Target, the NifU N-terminal domain-containing protein of the bacterial NIF system for FeS cluster assembly: MVSDELNEMYEEIVMDHYHNPRNTEFLSKPDYEVEKNNPFCGDEIKLQISLDQNQKIVVSVTGRGCAISQASGSLMAEKINLLPYKELQSNVDLFRKLIRDEMLSEEELDLLGDVSALSGVRKFPVRIKCAMLSWVALEEIIKKNN

Starting design, an 80-residue minibinder: NPEPDWEALDEALSVLPEEKRTIPRFIARRLRAADVQRVIDAAREARRAGKSDEEIAAAVVEVLFRAFKEAYRRRRGRRQ

This is the structural model for those sequences.
């Protein structure tokens, strides 16, 4: 009933981002670049970030693997593209809350937007790792540039 | 375009336990006023038909999530 309809809605968003990924254009001279893989699932993610003249993020996320890892990368890229660099860590923190926590406020869900479609992976530890792959790559860039 | 009738929406959602209203409100804020009105109308129609609170809640959620999926498809078409 409610869970079936919610699952169908979230699955449509995930499949859209898997089949039509956003922000995939290669950056020839990125300011930051990280590659991550998940040997358990065979997932691979390449994250490239540059700052534009207004200190906003230009992001590229590419890769291969399961629908969850690829959709998560695309959803992340769509959310963070054109944000100020200083906002990146709070986005990682909010995504972790989504994946681990049972309750998010309405305001937190608004901030996540379509990324909230990944909430269903919380039930499946293997899928959590797939969903986190691109976000771990993002956090690695953030930590290197503290 | 006109603002959704948020007070009427809150009334429609009141058949849900308070802790189960967060996701429906989040979804409704992403809809056009006409879609929010369809949710309100579904609640009112079910109540007029003498449906139980559980049945009213099911009708509200069904219309709400269907509207959200349709709205996503429209947004996807504009970007794609």
């Amino acid at each position: 009933m409610v869970s079936d309809e919610l699952n169908e809605m979230y699955e449509e968003i995930v499949m859209d981002h898997y089949h039509n990924p956003r922000n995939t254009e290669f950056l020839s001279k990125p300011d930051y670049e990280v590659e991550k893989n998940n040997p358990f699932c065979g997932d691979e993610i390449k994250l490239q970030i540059s700052l534009d003249q207004n200190q906003k993020i230009v992001v590229s996320v590419t890769g291969r693997g399961c629908a969850i890892s690829q959709a998560s990368g695309s959803l992340m890229a769509e959310k963070i593209n054109l944000l100020p660099y200083k906002e990146l860590q709070s986005n990682v923190d909010l995504f972790r809350k989504l994946i681990r926590d049972e309750m998010l406020s309405e305001e937190e869900l608004d901030l996540l937007g379509d990324v909230s479609a990944l909430s269903g992976v919380r039930k499946f530890p293997v899928r959590i790792k797939c969903a986190m792959l691109s976000w771990v790559a993002l956090e690695e860039i953030i930590k290197k540039n503290n | 375009n006109p603002e959704p009738d948020w007070e009427a929406l809150d009334e429609a959602l009141s058949v849900l336990p308070e802790e189960k209203r967060t996701i429906p409100r989040f979804i409704a804020r992403r809809l056009r006023a006409a879609d929010v009105q369809r949710v309100i109308d579904a609640a009112r129609e079910a109540r007029r038909a003498g449906k139980s609170d559980e049945e009213i809640a099911a009708a509200v959620v069904e219309v709400l999530f269907r509207a959200f999926k349709e709205a996503y498809r429209r947004r996807r078409g504009r970007r794609q």

The site is largely acidic. Binder helix 4 lies along a target helix where L6, M9 and I13 sit among E5, E8, E12 and D16, with target R22 just beyond. Binder helix 2 faces target E106, L109, D110, G113 and D114. All structures and binding changes here come from computation, not experiment. Each variant is built on the best design so far, the working design, and mutations always refer to the binder.

The first variant carries F65→Y and Y72→W in helix 4. F65 rests on target E5 and L6, while Y72 touches target I13 and hydrogen-bonds to D16. The predicted effect is negative, and the binder cannot be placed reliably. Either larger ring could be responsible.

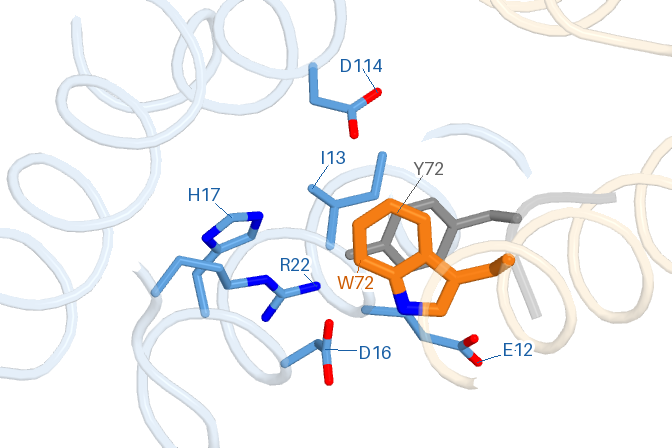
Y72→W near target I13, D16 and R22, with the old side chain gray, the new one orange and target residues blue. In every panel, a dashed line is a polar contact in that particular model; a bond that most other predictions lack is treated as absent in the text.

Next come T22→N, R29→Y, K69→R and R76→L. Loop residue T22 touches target S105 and E106, and the others form salt bridges: R29 to target E106 and D110, K69 to E8, R76 to E12. Computed binding goes down, with no dependable pose. Removing two positive charges from an acidic interface is a plausible cause.

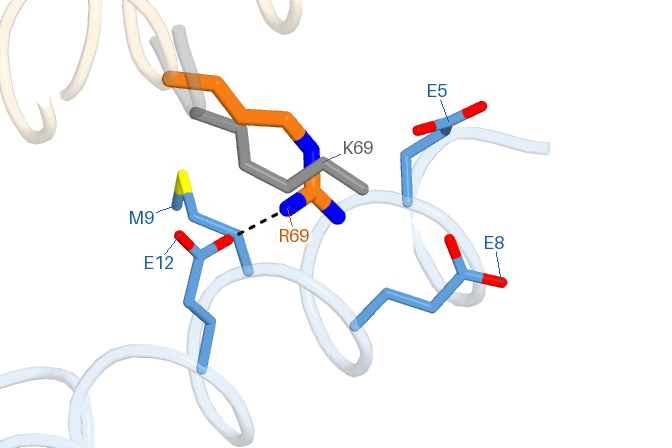
K69→R beside target E8, M9 and E12.

F26→K and R29→K change helix 2, where F26 lies against target L109, D110 and G113, next to the R29 salt bridges. The variant scores about level with the starting design and is not kept. K26 touches only target L109, and K29 pairs only with target E106. Added contacts along helix 4 may offset these losses.

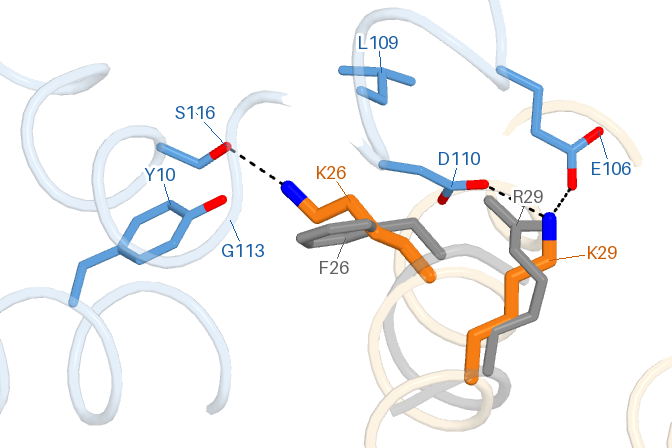
F26→K and R29→K facing target E106, L109 and D110.

F26→H alone replaces the same ring over target L109, D110 and G113. It is predicted to stabilize the complex and becomes the working design. Histidine still touches target L109 and adds a hydrogen bond to D110, suggesting that a polar ring suits this partly charged patch.

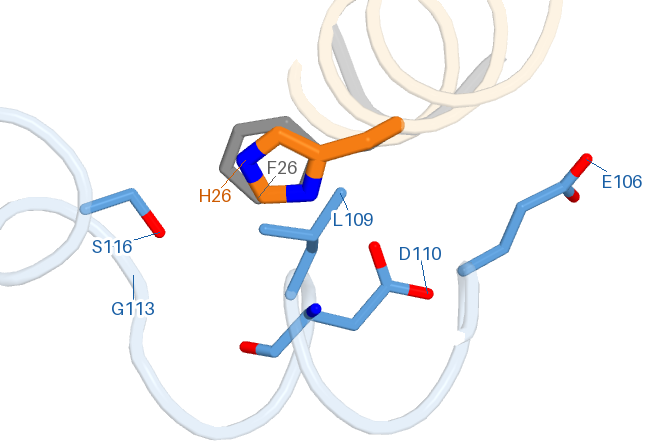
F26→H beside target L109, D110 and G113.

T22→L, R29→Y, A58→V and E62→K follow. T22 touches target E106 and R29 bridges to E106 and D110, while A58 and E62 in helix 4 just graze target M1 and E5. The predicted effect is strongly negative, and the binding geometry is uncertain. Losing R29 is again a suspect, though it is not isolated.

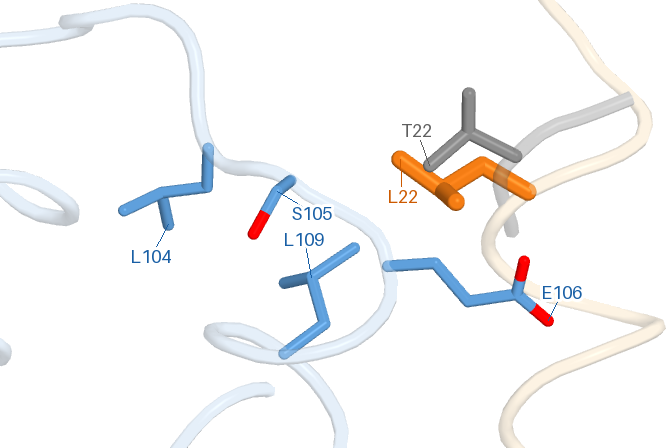
T22→L near target S105, E106 and L109.

K69→R is then paired with R76→E. In the working design K69 bridges to target E8 and touches M9, while R76 sits near the like charge of target R22. Computed binding goes up, and both mutations are kept. R69 reaches target E8 and E12 together, and E76 forms a salt bridge with target R22. Either could help, although E76 also has target D16, E78 and D114 nearby.

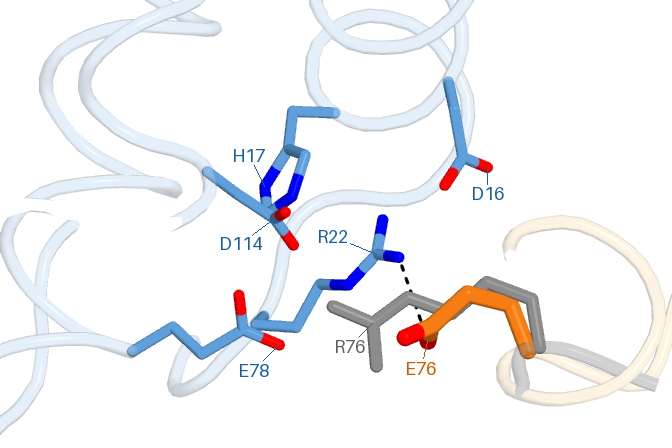
R76→E among target D16, R22, E78 and D114.

F65→Y and R79→Y alter a ring that now covers target V2, E5, L6 and M9, and a tail residue with no steady partner. This variant scores far below the working design. Y65 keeps only target M9 and Y79 finds no lasting contact, so poorer packing in this pose may be the cost.

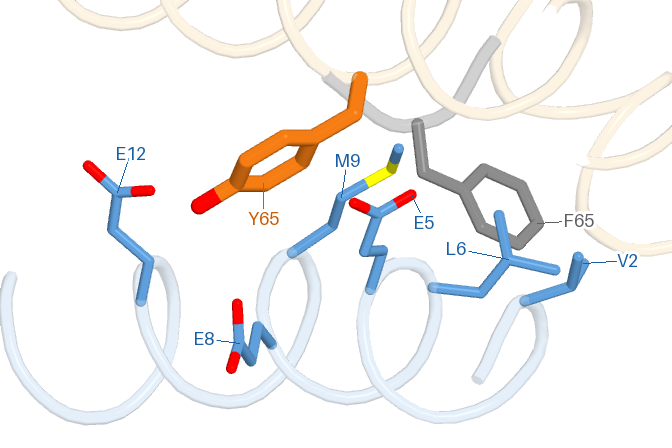
F65→Y near target V2, E5, L6 and M9.

Another variant combines F65→Y, over that same patch, with R30→E in helix 2. R30 touches target G113 and bridges to D114. The pair is predicted to destabilize the complex. The binder shifts, E30 has no steady partner, and Y65 lies on target E5 and E8. An acid is probably a poor match for target D114.

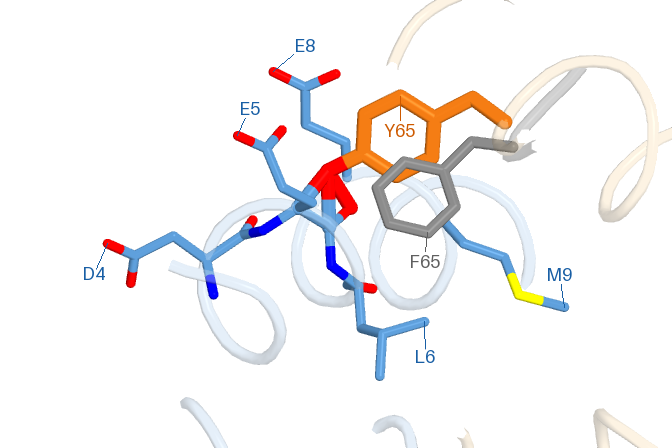
F65→Y near target E5 and E8, with the old binder laid onto the new pose.

H26→K and E54→M replace the histidine bonded to target D110 and a helix 4 glutamate that brushes target M1. Computed binding goes down sharply, and no reliable pose emerges. Losing the histidine seems the likelier cause, though lysine was tolerated here alongside R29→K and E54→M may contribute.

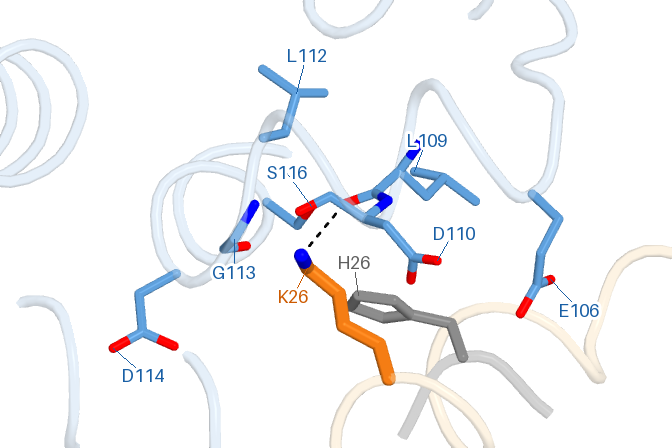
H26→K near target L109, D110 and G113.

R29→A by itself removes the side chain bridging target E106 and D110. The predicted effect is large and negative. Alanine holds no contact and the binder shifts, which suggests that the arginine anchors helix 2 to these acids.

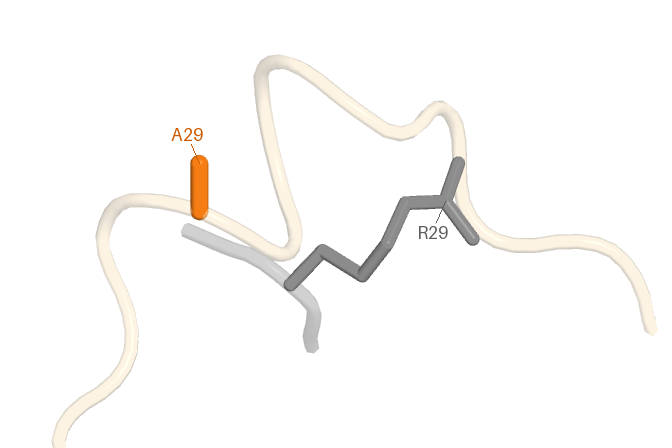
R29→A, with the old binder laid onto the new pose and no target residue close enough to draw.

F68→Y, Y72→N, R73→E and R78→M come together. F68 rests on target M9, Y72 touches target I13 and hydrogen-bonds to D16 and R22, R73 pairs with target E12, and R78 in the tail is unengaged. The variant scores far below the working design and has no trustworthy pose. Lost aromatic packing and a new acid facing target E12 could both matter.

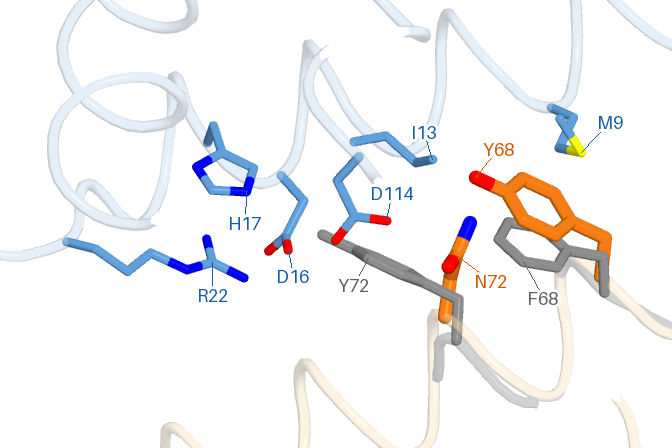
Y72→N and F68→Y near target M9, I13 and D16, with the variant laid onto the earlier design's pose.

E62→P, L64→M, F65→Y and R75→K all fall in helix 4. E62 grazes target E5, L64 has no steady partner, F65 covers the patch around target L6, and R75 bridges to target D114. The predicted effect is positive, and all four carry forward. In a shifted pose, Y65 hydrogen-bonds to target S3 while touching E5 and L6, K75 pairs with target E78 and D114, and binder K20 reaches target E5. P62 and M64 make no steady contact. Since F65→Y also appears in three losing variants, its value may depend on its neighbors and the pose.

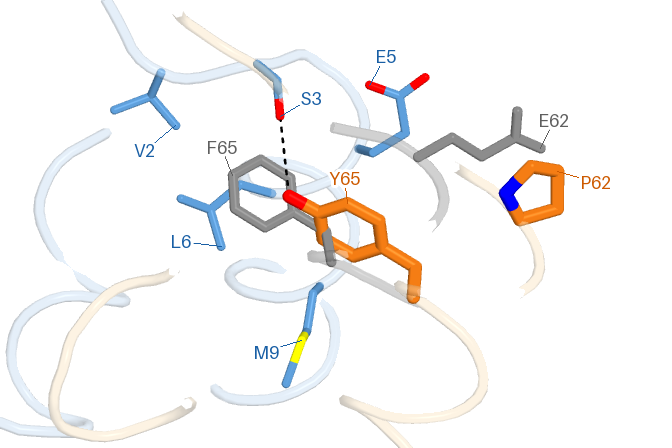
F65→Y and E62→P near target S3, E5 and L6.

F68→A removes the ring lying on target M9. Computed binding goes down. Alanine scarcely reaches the methionine, and the hydrogen bonds from Y65 to target S3 and from Y72 to target R22 disappear. The ring's bulk probably helps seat helix 4.

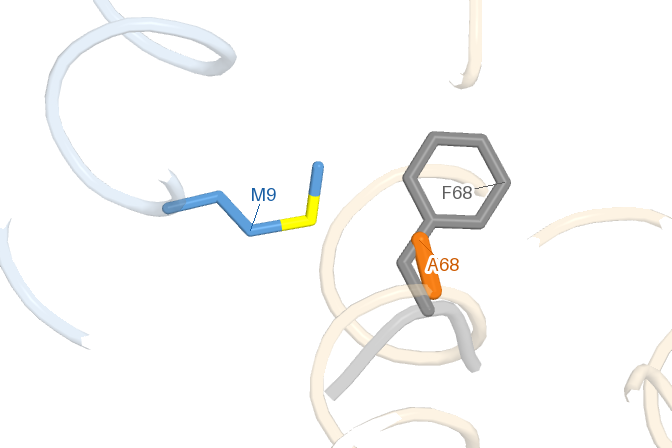
F68→A opposite target M9.

E76→D and R79→Y shorten the acid paired with target R22 and replace an unengaged tail residue. This variant scores above the working design and takes its place. D76 keeps the salt bridge and is no longer close to target D114, which may ease repulsion. Y79 has no steady contact, but its share cannot be separated out.

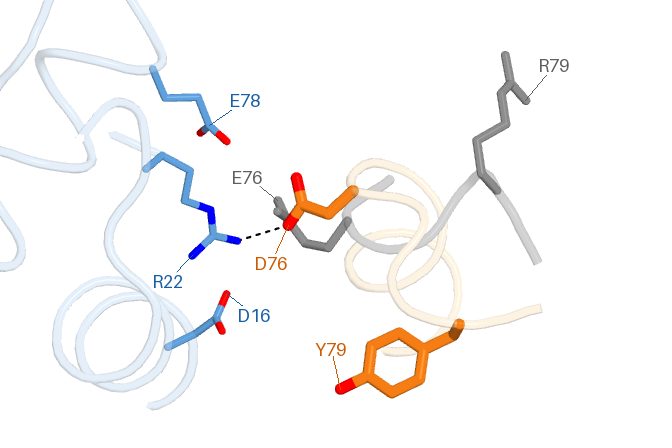
E76→D and R79→Y with target D16, R22 and E78.

R29→P and F68→R replace the partners of target D110 and M9, respectively. They are predicted to destabilize the complex greatly. The binder adopts a different pose, with P29 disengaged and R68 bridging to target D114. Proline may distort helix 2, and a charged group is a poor substitute for a ring on methionine.

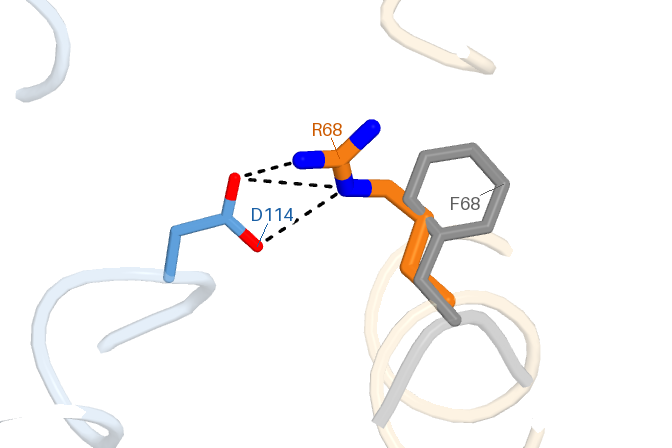
F68→R beside target D114, with the old binder laid onto the new pose.

E19→I and I23→R sit in the loop before helix 2, where E19 touches target M1 and S3 and I23 has no steady partner. The predicted effect is negative. I19 touches target V2, while R23 finds nothing lasting. The salt bridges from binder K20 to target E5 and binder R30 to target D114 are lost, which may explain the drop.

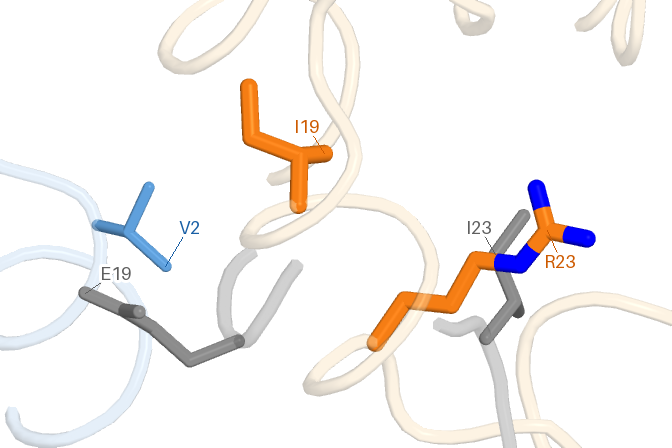
E19→I and I23→R with target V2, the old binder laid onto the new pose.

R69→K reverts only the arginine that lies across target M9 and E12 and pairs with the latter. Computed binding goes down steeply. Lysine keeps the salt bridge, but both it and binder Y65 lose touch with target M9. Arginine's longer reach and flat guanidinium group seem to supply packing that charge alone cannot.

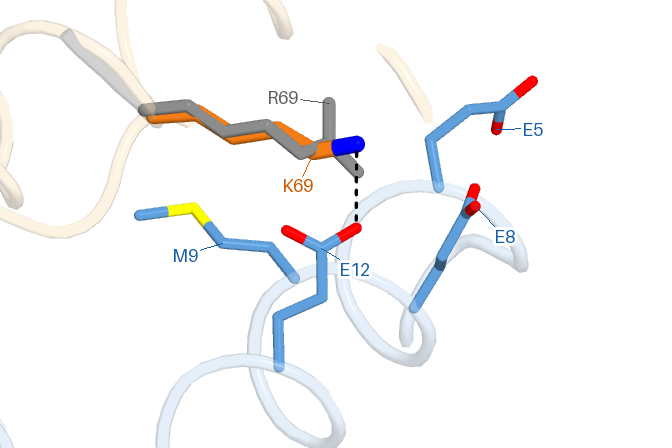
R69→K beside target M9 and E12.

A59→D and Y65→L change a helix 4 alanine with no steady contact and the ring covering target E5, L6 and M9. The variant scores far below the working design. D59 stays unengaged and L65 reaches only target E5, so leucine probably covers too little of the hydrophobic patch.

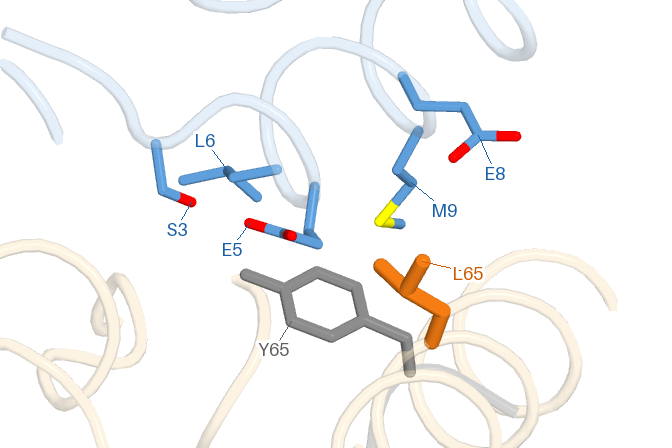
Y65→L near target E5, L6 and M9.

H26→M, A57→S, A67→V and R69→K are tried together. H26 touches target G113 and makes a backbone hydrogen bond to D110, R69 lies on target M9 and E12, and neither helix 4 alanine has a steady partner. The predicted effect is strongly negative. The pose shifts, M26 moves onto target Y10 and S116, S57 grazes target V2, and K69 again misses target M9. R69→K is costly enough alone that the others cannot be judged.

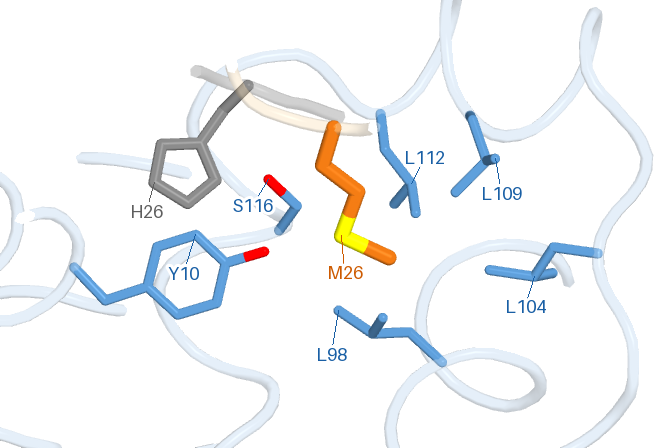
H26→M near target Y10 and S116, with the old binder laid onto the new pose.

The best design overall is the one reached with E76→D and R79→Y. Relative to the start it carries F26→H, E62→P, L64→M, F65→Y, K69→R, R75→K, R76→D and R79→Y. Its computed binding is far better than the starting design's, and its interface is modelled with confidence.

Final sequence: NPEPDWEALDEALSVLPEEKRTIPRHIARRLRAADVQRVIDAAREARRAGKSDEEIAAAVVPVMYRAFREAYRRKDGRYQ

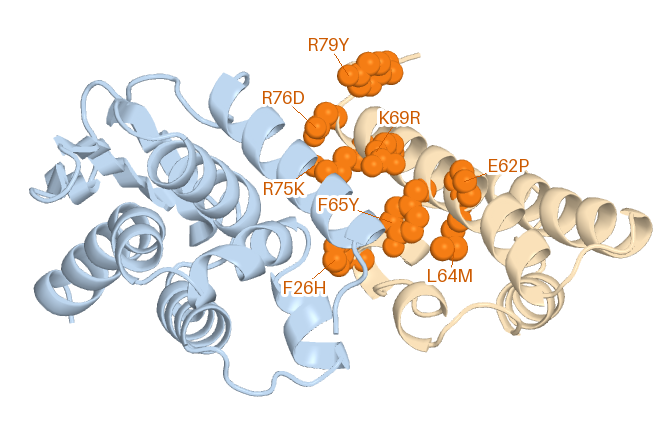
The whole final complex, with the target pale blue, the binder pale orange and side chains that differ from the start as orange spheres.

Against this target, the predictions favor an aromatic face on binder helix 4: Y65 over target L6 and M9, F68 on target M9, and Y72 on target I13 with hydrogen bonds to D16 and R22. Binder position 69 does much better with arginine than lysine, apparently because it packs on target M9 as well as pairing with E12. On binder helix 2, they favor histidine over phenylalanine at 26, and arginines at 25, 29 and 30 facing target E106, D110 and D114. Single mutations support positions 26, 29, 68 and 69 most directly.

Positive charge is not favored everywhere. Binder K75 pairs with target E78 and D114, but next to it the best design places a short acid, D76, against target R22. The predictions argue against shrinking the aromatic residues, removing binder R29, or putting acids opposite target E12 and D114. Tyrosine in place of phenylalanine at binder position 65 is favored only alongside the other helix 4 mutations it arrived with, so it should not be assumed to help on its own.